Mutations in an antibody Fv against a Bradyrhizobium DUF6894 protein

The target was a DUF6894 domain-containing protein from Bradyrhizobium, with this sequence: MTRYFFDYRPSDSEVAIDETGHELESLDAARAMAFAALGDAAFDKGRDAHEFRLTIDIREGSEVVGTATVTISTT

The starting antibody Fv, numbered sequentially along each chain, was: VH: QVELVQSGAEVKKPGESLKISCKGSGYTFEFHSIGWVRQAPGKGLEWMGEILFYDSDTEYSPSFQGQVTISADKSISTAYLQWSSLKASDTAMYYCARRITTIYILRYWGQGTLVTVSS VL: DIALTQPASVSGSPGQSITISCTGTSSDIGGRYLVSWYQQHPGKAPKLMIYENSYRPSGVSNRFSGSKSGNTASLTISGLQAEDEADYYCSSRGSGRRTIVFGGGTKLTVL

Predicted structure:
Amino acid sequence: MTRYFFDYRPSDSEVAIDETGHELESLDAARAMAFAALGDAAFDKGRDAHEFRLTIDIREGSEVVGTATVTISTT
Amino acid sequence: QVELVQSGAEVKKPGESLKISCKGSGYTFEFHSIGWVRQAPGKGLEWMGEILFYDSDTEYSPSFQGQVTISADKSISTAYLQWSSLKASDTAMYYCARRITTIYILRYWGQGTLVTVSS
Amino acid sequence: DIALTQPASVSGSPGQSITISCTGTSSDIGGRYLVSWYQQHPGKAPKLMIYENSYRPSGVSNRFSGSKSGNTASLTISGLQAEDEADYYCSSRGSGRRTIVFGGGTKLTVL
Repeated sequence: MTRYFFDYRPSDSEVAIDETGHELESLDAARAMAFAALGDAAFDKGRDAHEFRLTIDIREGSEVVGTATVTISTT
Repeated sequence: QVELVQSGAEVKKPGESLKISCKGSGYTFEFHSIGWVRQAPGKGLEWMGEILFYDSDTEYSPSFQGQVTISADKSISTAYLQWSSLKASDTAMYYCARRITTIYILRYWGQGTLVTVSS
Repeated sequence: DIALTQPASVSGSPGQSITISCTGTSSDIGGRYLVSWYQQHPGKAPKLMIYENSYRPSGVSNRFSGSKSGNTASLTISGLQAEDEADYYCSSRGSGRRTIVFGGGTKLTVL
């Protein structure tokens, strides 16, 4: 079990730092959690906007160990 | 699509136990939390705590730690708020709301459960 | 714990613009925390009006706008209508584990 932190960036200029984190088995489990959160956030925001980029940085301590990004664009 | 349906209003006496429910549908539950929000009559909204369905990990606001129990039954997509011994001061409207883990936005709310505790 | 301070009440006439403020007691609400706004009519559940400081959910009138500057978030309602009469709450994550903090609420009266 390792504690991973998930910093949410709904834009290039805004960030919500995760100070709580989650105890997870592996980085693969942390990536799965990040993808699930981004998928649901993109589903919700996709009804509100036609173009956006959502990012989650996965941290172990202070180190970013992974990054997940969803970019939505419609023409 | 996403829907949270709460159990009906309750009229109870001090000292009685109570368990109210919030059933979710229309979304995947593994990485979502159901949180509980209290609103005393004429007062504002207060976050009580939440449960994450992934591992049933429960977190309470400090004001509510030890005052209530939050639990879930994943097989029926239902979260619970429970008192072992109600007080008159527990009289309030109780809402459930869905939170996506890592994201602090309450887009979907239950309709509320009014709990009245009086002699 | 952080606290979010709102005026207890605001009022306006139909057609006017009004602004409801939400000021954090933490030093970095503007840089660290995202603000949401909820509208609540009597007897109803809160409804999300603004999230991520300035985004509107689908179905929310463009008369509602949100902004954040420094340690203060603002909800602005233009072209005020009678149906806007409600309680309004700002919210953000708390400093504790997996917590949400609500402002004390603002009662909007439309004259």

Every structure and effect described here was computed by a predictive model, not measured.

The first step combined heavy R98Q + heavy T101D + light Y51R, and computed binding went down sharply. In the parent, heavy R98 formed a salt bridge with target D44, light Y51 hydrogen-bonded to target D48, and heavy T101 grazed target H22, M33 and A37. The variant could not be placed reliably on the target. Removing a positive charge and adding a negative one near an acidic helix may have been costly, but the three effects could not be separated.

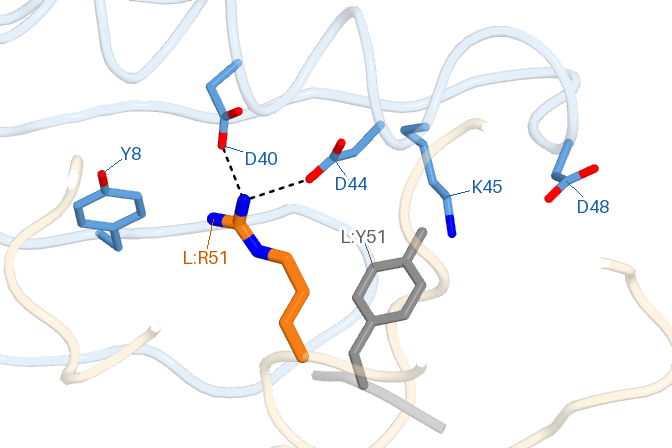
Light Y51R is shown with target Y8, D40, D44, K45 and D48, the old side chain in gray, the new one in orange and the target residues in blue. Dashes in these pictures mark polar contacts in a single prediction; the discussion ignores those that don't recur across predictions.

Heavy F29P was predicted to be helpful and gave the new parent. Neither residue at this CDR-H1 position made lasting contact with the target, so the contacts did not explain the gain. Proline restricts the backbone and may have favored a useful loop shape.

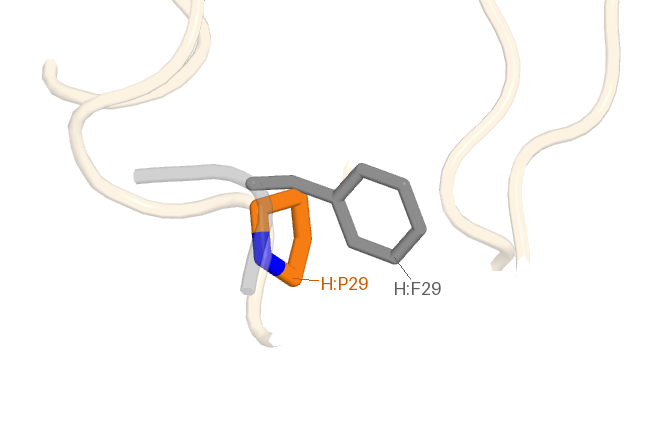
Heavy F29P is shown, with no target residue near enough to draw.

With heavy F31I + light E52F, predicted binding was much weaker, and the pair was dropped. Heavy F31 had rested against target A32, M33 and A36. Light E52, in CDR-L2, had made a hydrogen bond to target Y8 and a salt bridge to target K45, neither of which a phenylalanine side chain can supply. No dependable model of the complex emerged, and either mutation could have been responsible.

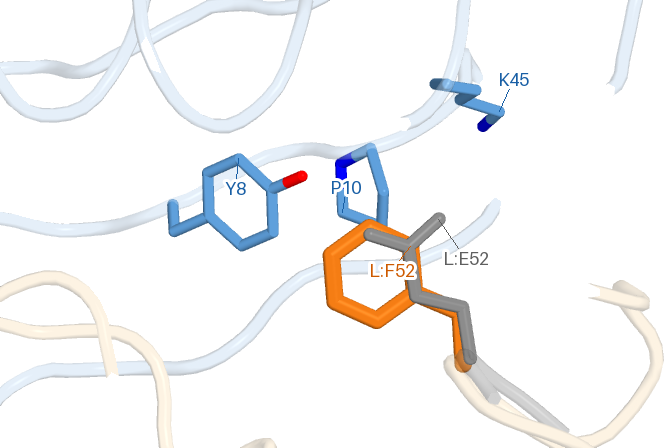
Light E52F is overlaid on the parent's pose beside target Y8, P10 and K45.

Heavy R98E + light Y51V was predicted to be very harmful, and the parent stood. In that parent, heavy R98 of CDR-H3 paired with target D40, so glutamate would have faced a like charge. Valine also lacked the hydroxyl that light Y51 offered to target D48. Repulsion was a plausible cause, although the variant's placement was too uncertain to confirm it.

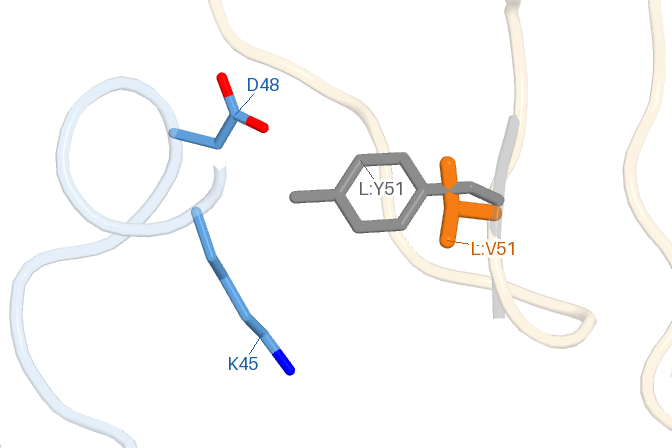
Light Y51V is overlaid on the parent's pose beside target K45 and D48.

The next step, light Y51N + light R93Q, left computed binding about level and was not kept. In CDR-L3, glutamine preserved the arginine's hydrogen bond to the backbone of target I17. The framework asparagine gave up the tyrosine's contact with target D48, while light R32 and Y33 gained bonds to target I17 and E19. Light Y51 thus appeared dispensable in this setting, which cast suspicion on the heavy-chain mutations that had accompanied its earlier replacements.

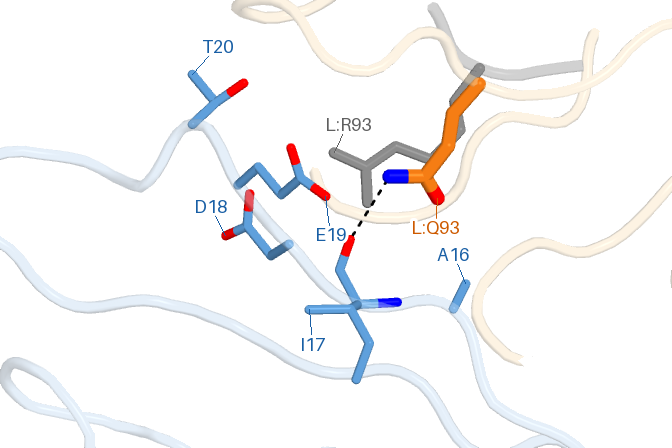
Light R93Q is shown beside the target segment from A16 to T20.

Heavy R107N, made alone, sent computed binding far down and was discarded. This CDR-H3 arginine had lain against target D44 and formed salt bridges with both D44 and D48, one helical turn apart. Short, neutral asparagine could not reproduce that pairing, and the variant had no well-defined binding position. Attraction to the two carboxylates apparently outweighed the arginine's closeness to target R47.

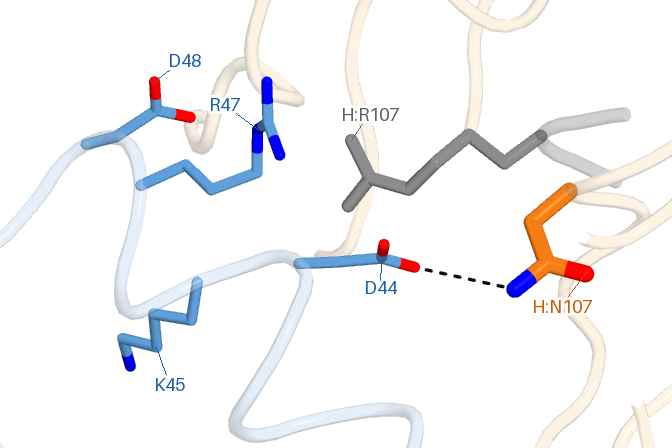
Heavy R107N is shown with target D44, K45, R47 and D48.

After light R93L, predicted binding was stronger, and the mutation was carried forward. Leucine traded the hydrogen bond to target I17 for nonpolar contact with target A16, which heavy Y104 now touched as well. Meanwhile, heavy Y27 replaced heavy H32 as a hydrogen-bond partner of target D40. Better packing around the small alanine may have supplied the gain, though the rearrangement extended beyond it.

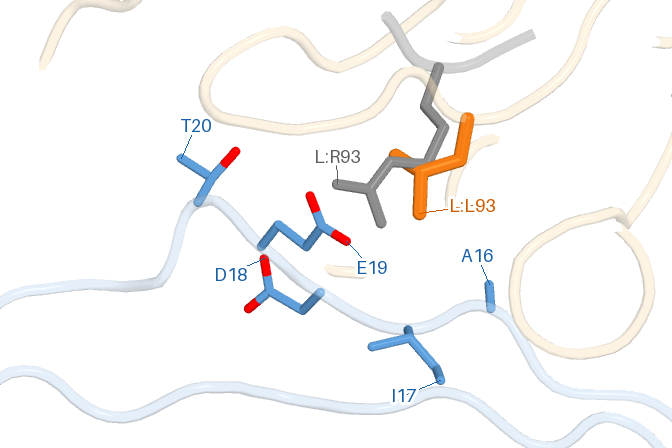
Light R93L is shown beside target A16, I17, D18, E19 and T20.

Heavy R107D was predicted to be severely harmful and was not retained. The aspartate held no stable contact, and the salt bridges to target D44 and D48 were gone. Together with the asparagine result, this suggested that the site needed a long, positive side chain, since even a neutral replacement had been costly.

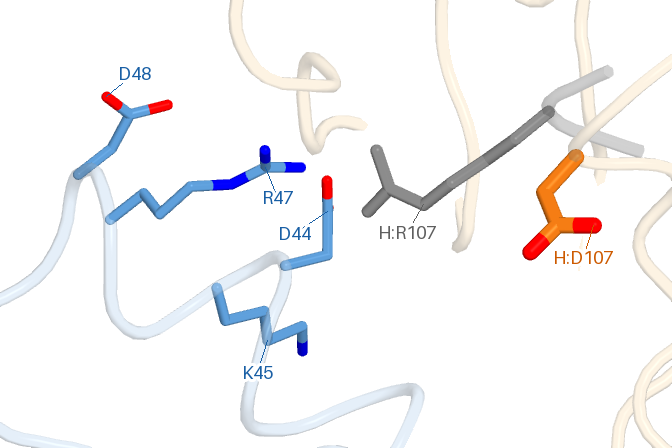
Heavy R107D is shown with target D44, K45, R47 and D48.

With heavy P29F + light L34F, computed binding went down, leaving the parent in place. Both residues at heavy 29 touched target D40. In CDR-L1, light L34 had nestled among target Y8, P10, E14, V15 and A16, and phenylalanine kept all of these but Y8. The ring may have fitted less well, but the step also undid the earlier favorable proline mutation.

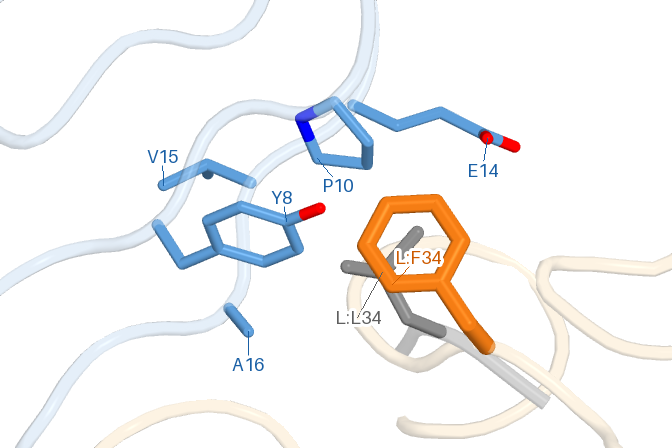
Light L34F is shown among target Y8, P10, E14, V15 and A16.

Light R97S was predicted to be harmless but offered no advantage, so it was left behind. Serine removed a positive charge near target R3, and its backbone hydrogen-bonded to target T20. Elsewhere, heavy Y27 and P29 lost contact with target D40, perhaps offsetting any local benefit.

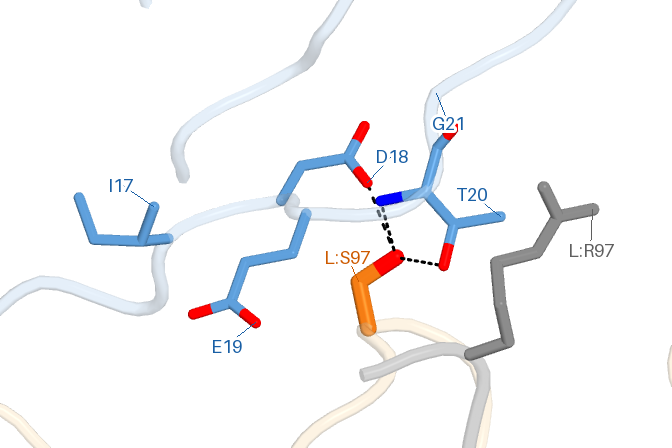
Light R97S is shown beside target I17 to G21, with the parent overlaid on the new pose.

Heavy T28N + light Y33S made predicted binding stronger, and both mutations entered the parent. Heavy 28 had no persistent target contact before or after. Light Y33 had only brushed target E14 and V15, whereas S33 formed a backbone-to-backbone hydrogen bond with V15. Heavy T101 also gained contacts with target H22 and M33. The smaller serine may have let the two backbones approach, although neither mutation was tested alone.

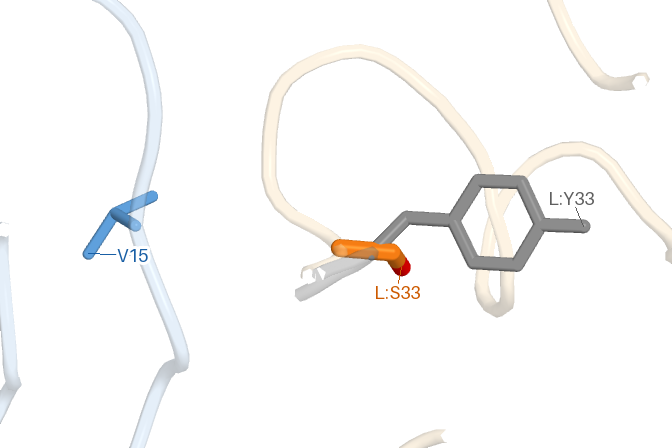
Light Y33S is shown next to target V15.

For heavy Y54Q + light L34K + light S95M, computed binding went down steeply, and the set was rejected. Heavy Y54 had made only glancing contact with target L24 and M33, as had light S95 with target E19. Light L34 was much more engaged, so placing a charge in its largely nonpolar site was a reasonable suspect. With three mutations and no trustworthy model of the complex, the cause remained open.

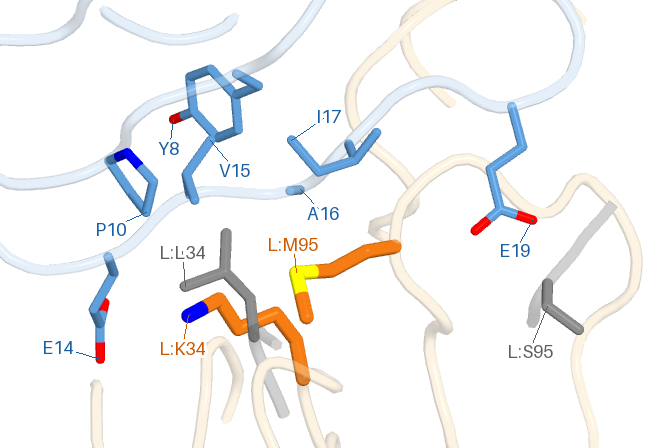
Light L34K + light S95M is shown with target Y8, P10, E14 to I17, and E19.

Heavy E59Q + light L93R + light R98N followed, and computed binding went up, making this variant the parent. The restored light R93 again bonded to the backbone of target I17 and now also formed a salt bridge with target E19. Light N98 surrendered the arginine's contacts with target T20, G21 and H22, while heavy Q59 of CDR-H2 and light T99 settled against T20. No single mutation could be credited. Because leucine had earlier outperformed arginine at light 93, the preference there may have depended on its neighbors.

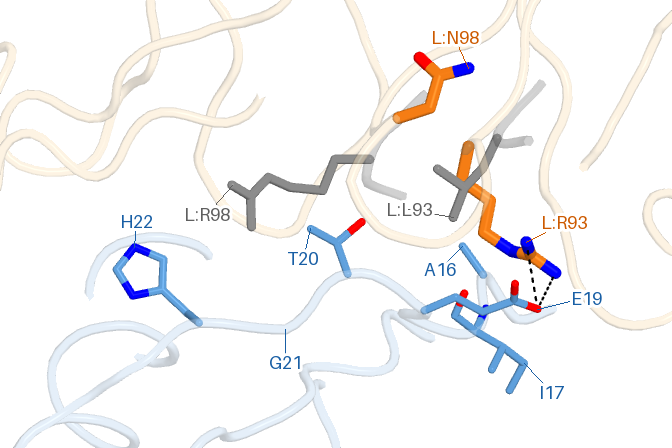
Light R98N + light L93R is shown with target A16, I17 and E19 to H22.

Light G31Y left predicted binding essentially unchanged and was not adopted. Despite its bulk, tyrosine only skimmed target V15, as glycine had, suggesting that this CDR-L1 position lay at the rim of the interface.

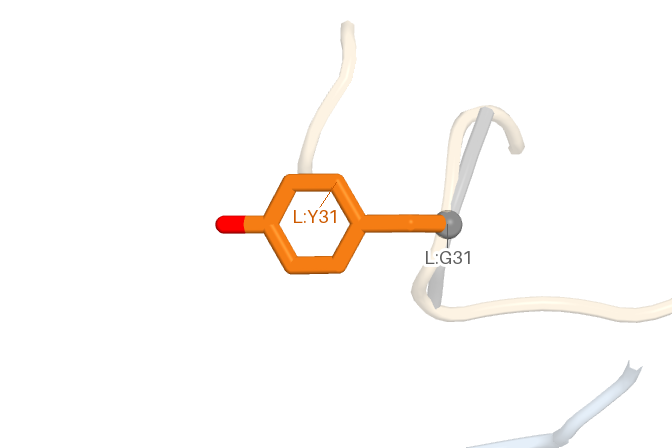
Light G31Y is shown, with no target residue near enough to draw.

Light S58D was predicted to be neutral, and the parent was kept. Both residues at this CDR-L2 position hydrogen-bonded to target D48 through their own backbone, which probably explained why the side chain mattered little.

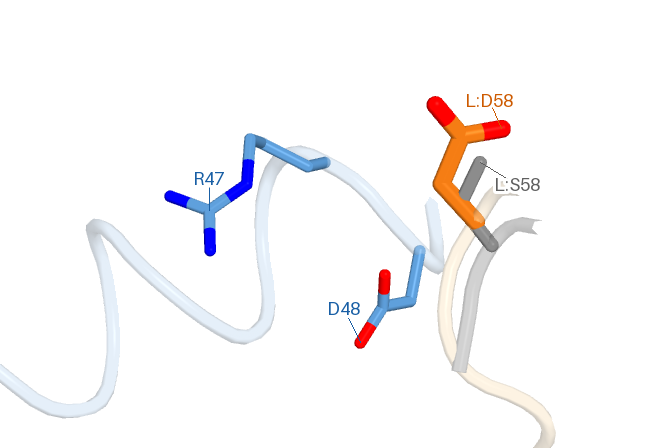
Light S58D is shown with target R47 and D48.

The best design of the series carried heavy T28N + heavy F29P + heavy E59Q + light Y33S + light R98N. Its interface was modelled with confidence, and its predicted binding was far stronger than that of the start. Its sequence was: VH: QVELVQSGAEVKKPGESLKISCKGSGYNPEFHSIGWVRQAPGKGLEWMGEILFYDSDTQYSPSFQGQVTISADKSISTAYLQWSSLKASDTAMYYCARRITTIYILRYWGQGTLVTVSS VL: DIALTQPASVSGSPGQSITISCTGTSSDIGGRSLVSWYQQHPGKAPKLMIYENSYRPSGVSNRFSGSKSGNTASLTISGLQAEDEADYYCSSRGSGRNTIVFGGGTKLTVL

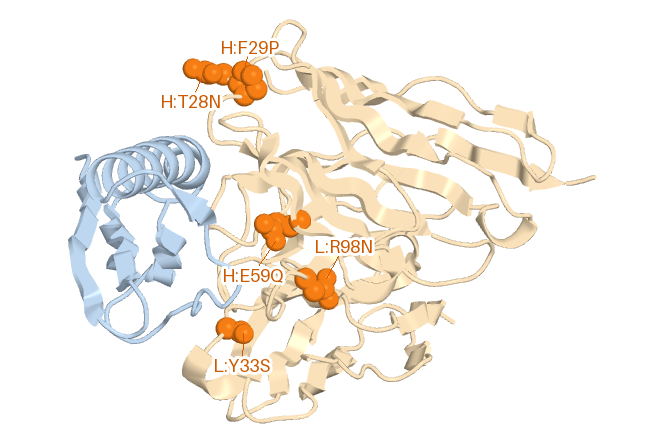
The whole final complex is shown with the target in pale blue, the binder in pale orange and the side chains that differ from the start as orange spheres.

Overall, the predictions favored positive charge against the target's acidic helix at D40, D44 and D48. The evidence was clearest for arginine at heavy 107, while support for heavy R98 came only from combined mutations. Nearby, heavy F31 and heavy I100 to I103 covered target F6, Y8, M33, A36 and A37 with nonpolar surface. Combined steps also pointed to leucine at light 34, among target Y8, P10, V15 and A16, and to glutamate at light 52, facing target Y8 and K45.

Along the target loop from V15 to T20, the favored design used backbone hydrogen bonds, a small residue at light 33 and an arginine at light 93 paired with target E19. Proline was preferred to phenylalanine at heavy 29, and light 31, 58 and 97 tolerated the replacements tried. The predictions argued against neutral or acidic substitutes for the heavy-chain arginines facing the helix and, less certainly, against a charge or ring at light 34 and a nonpolar residue at light 52.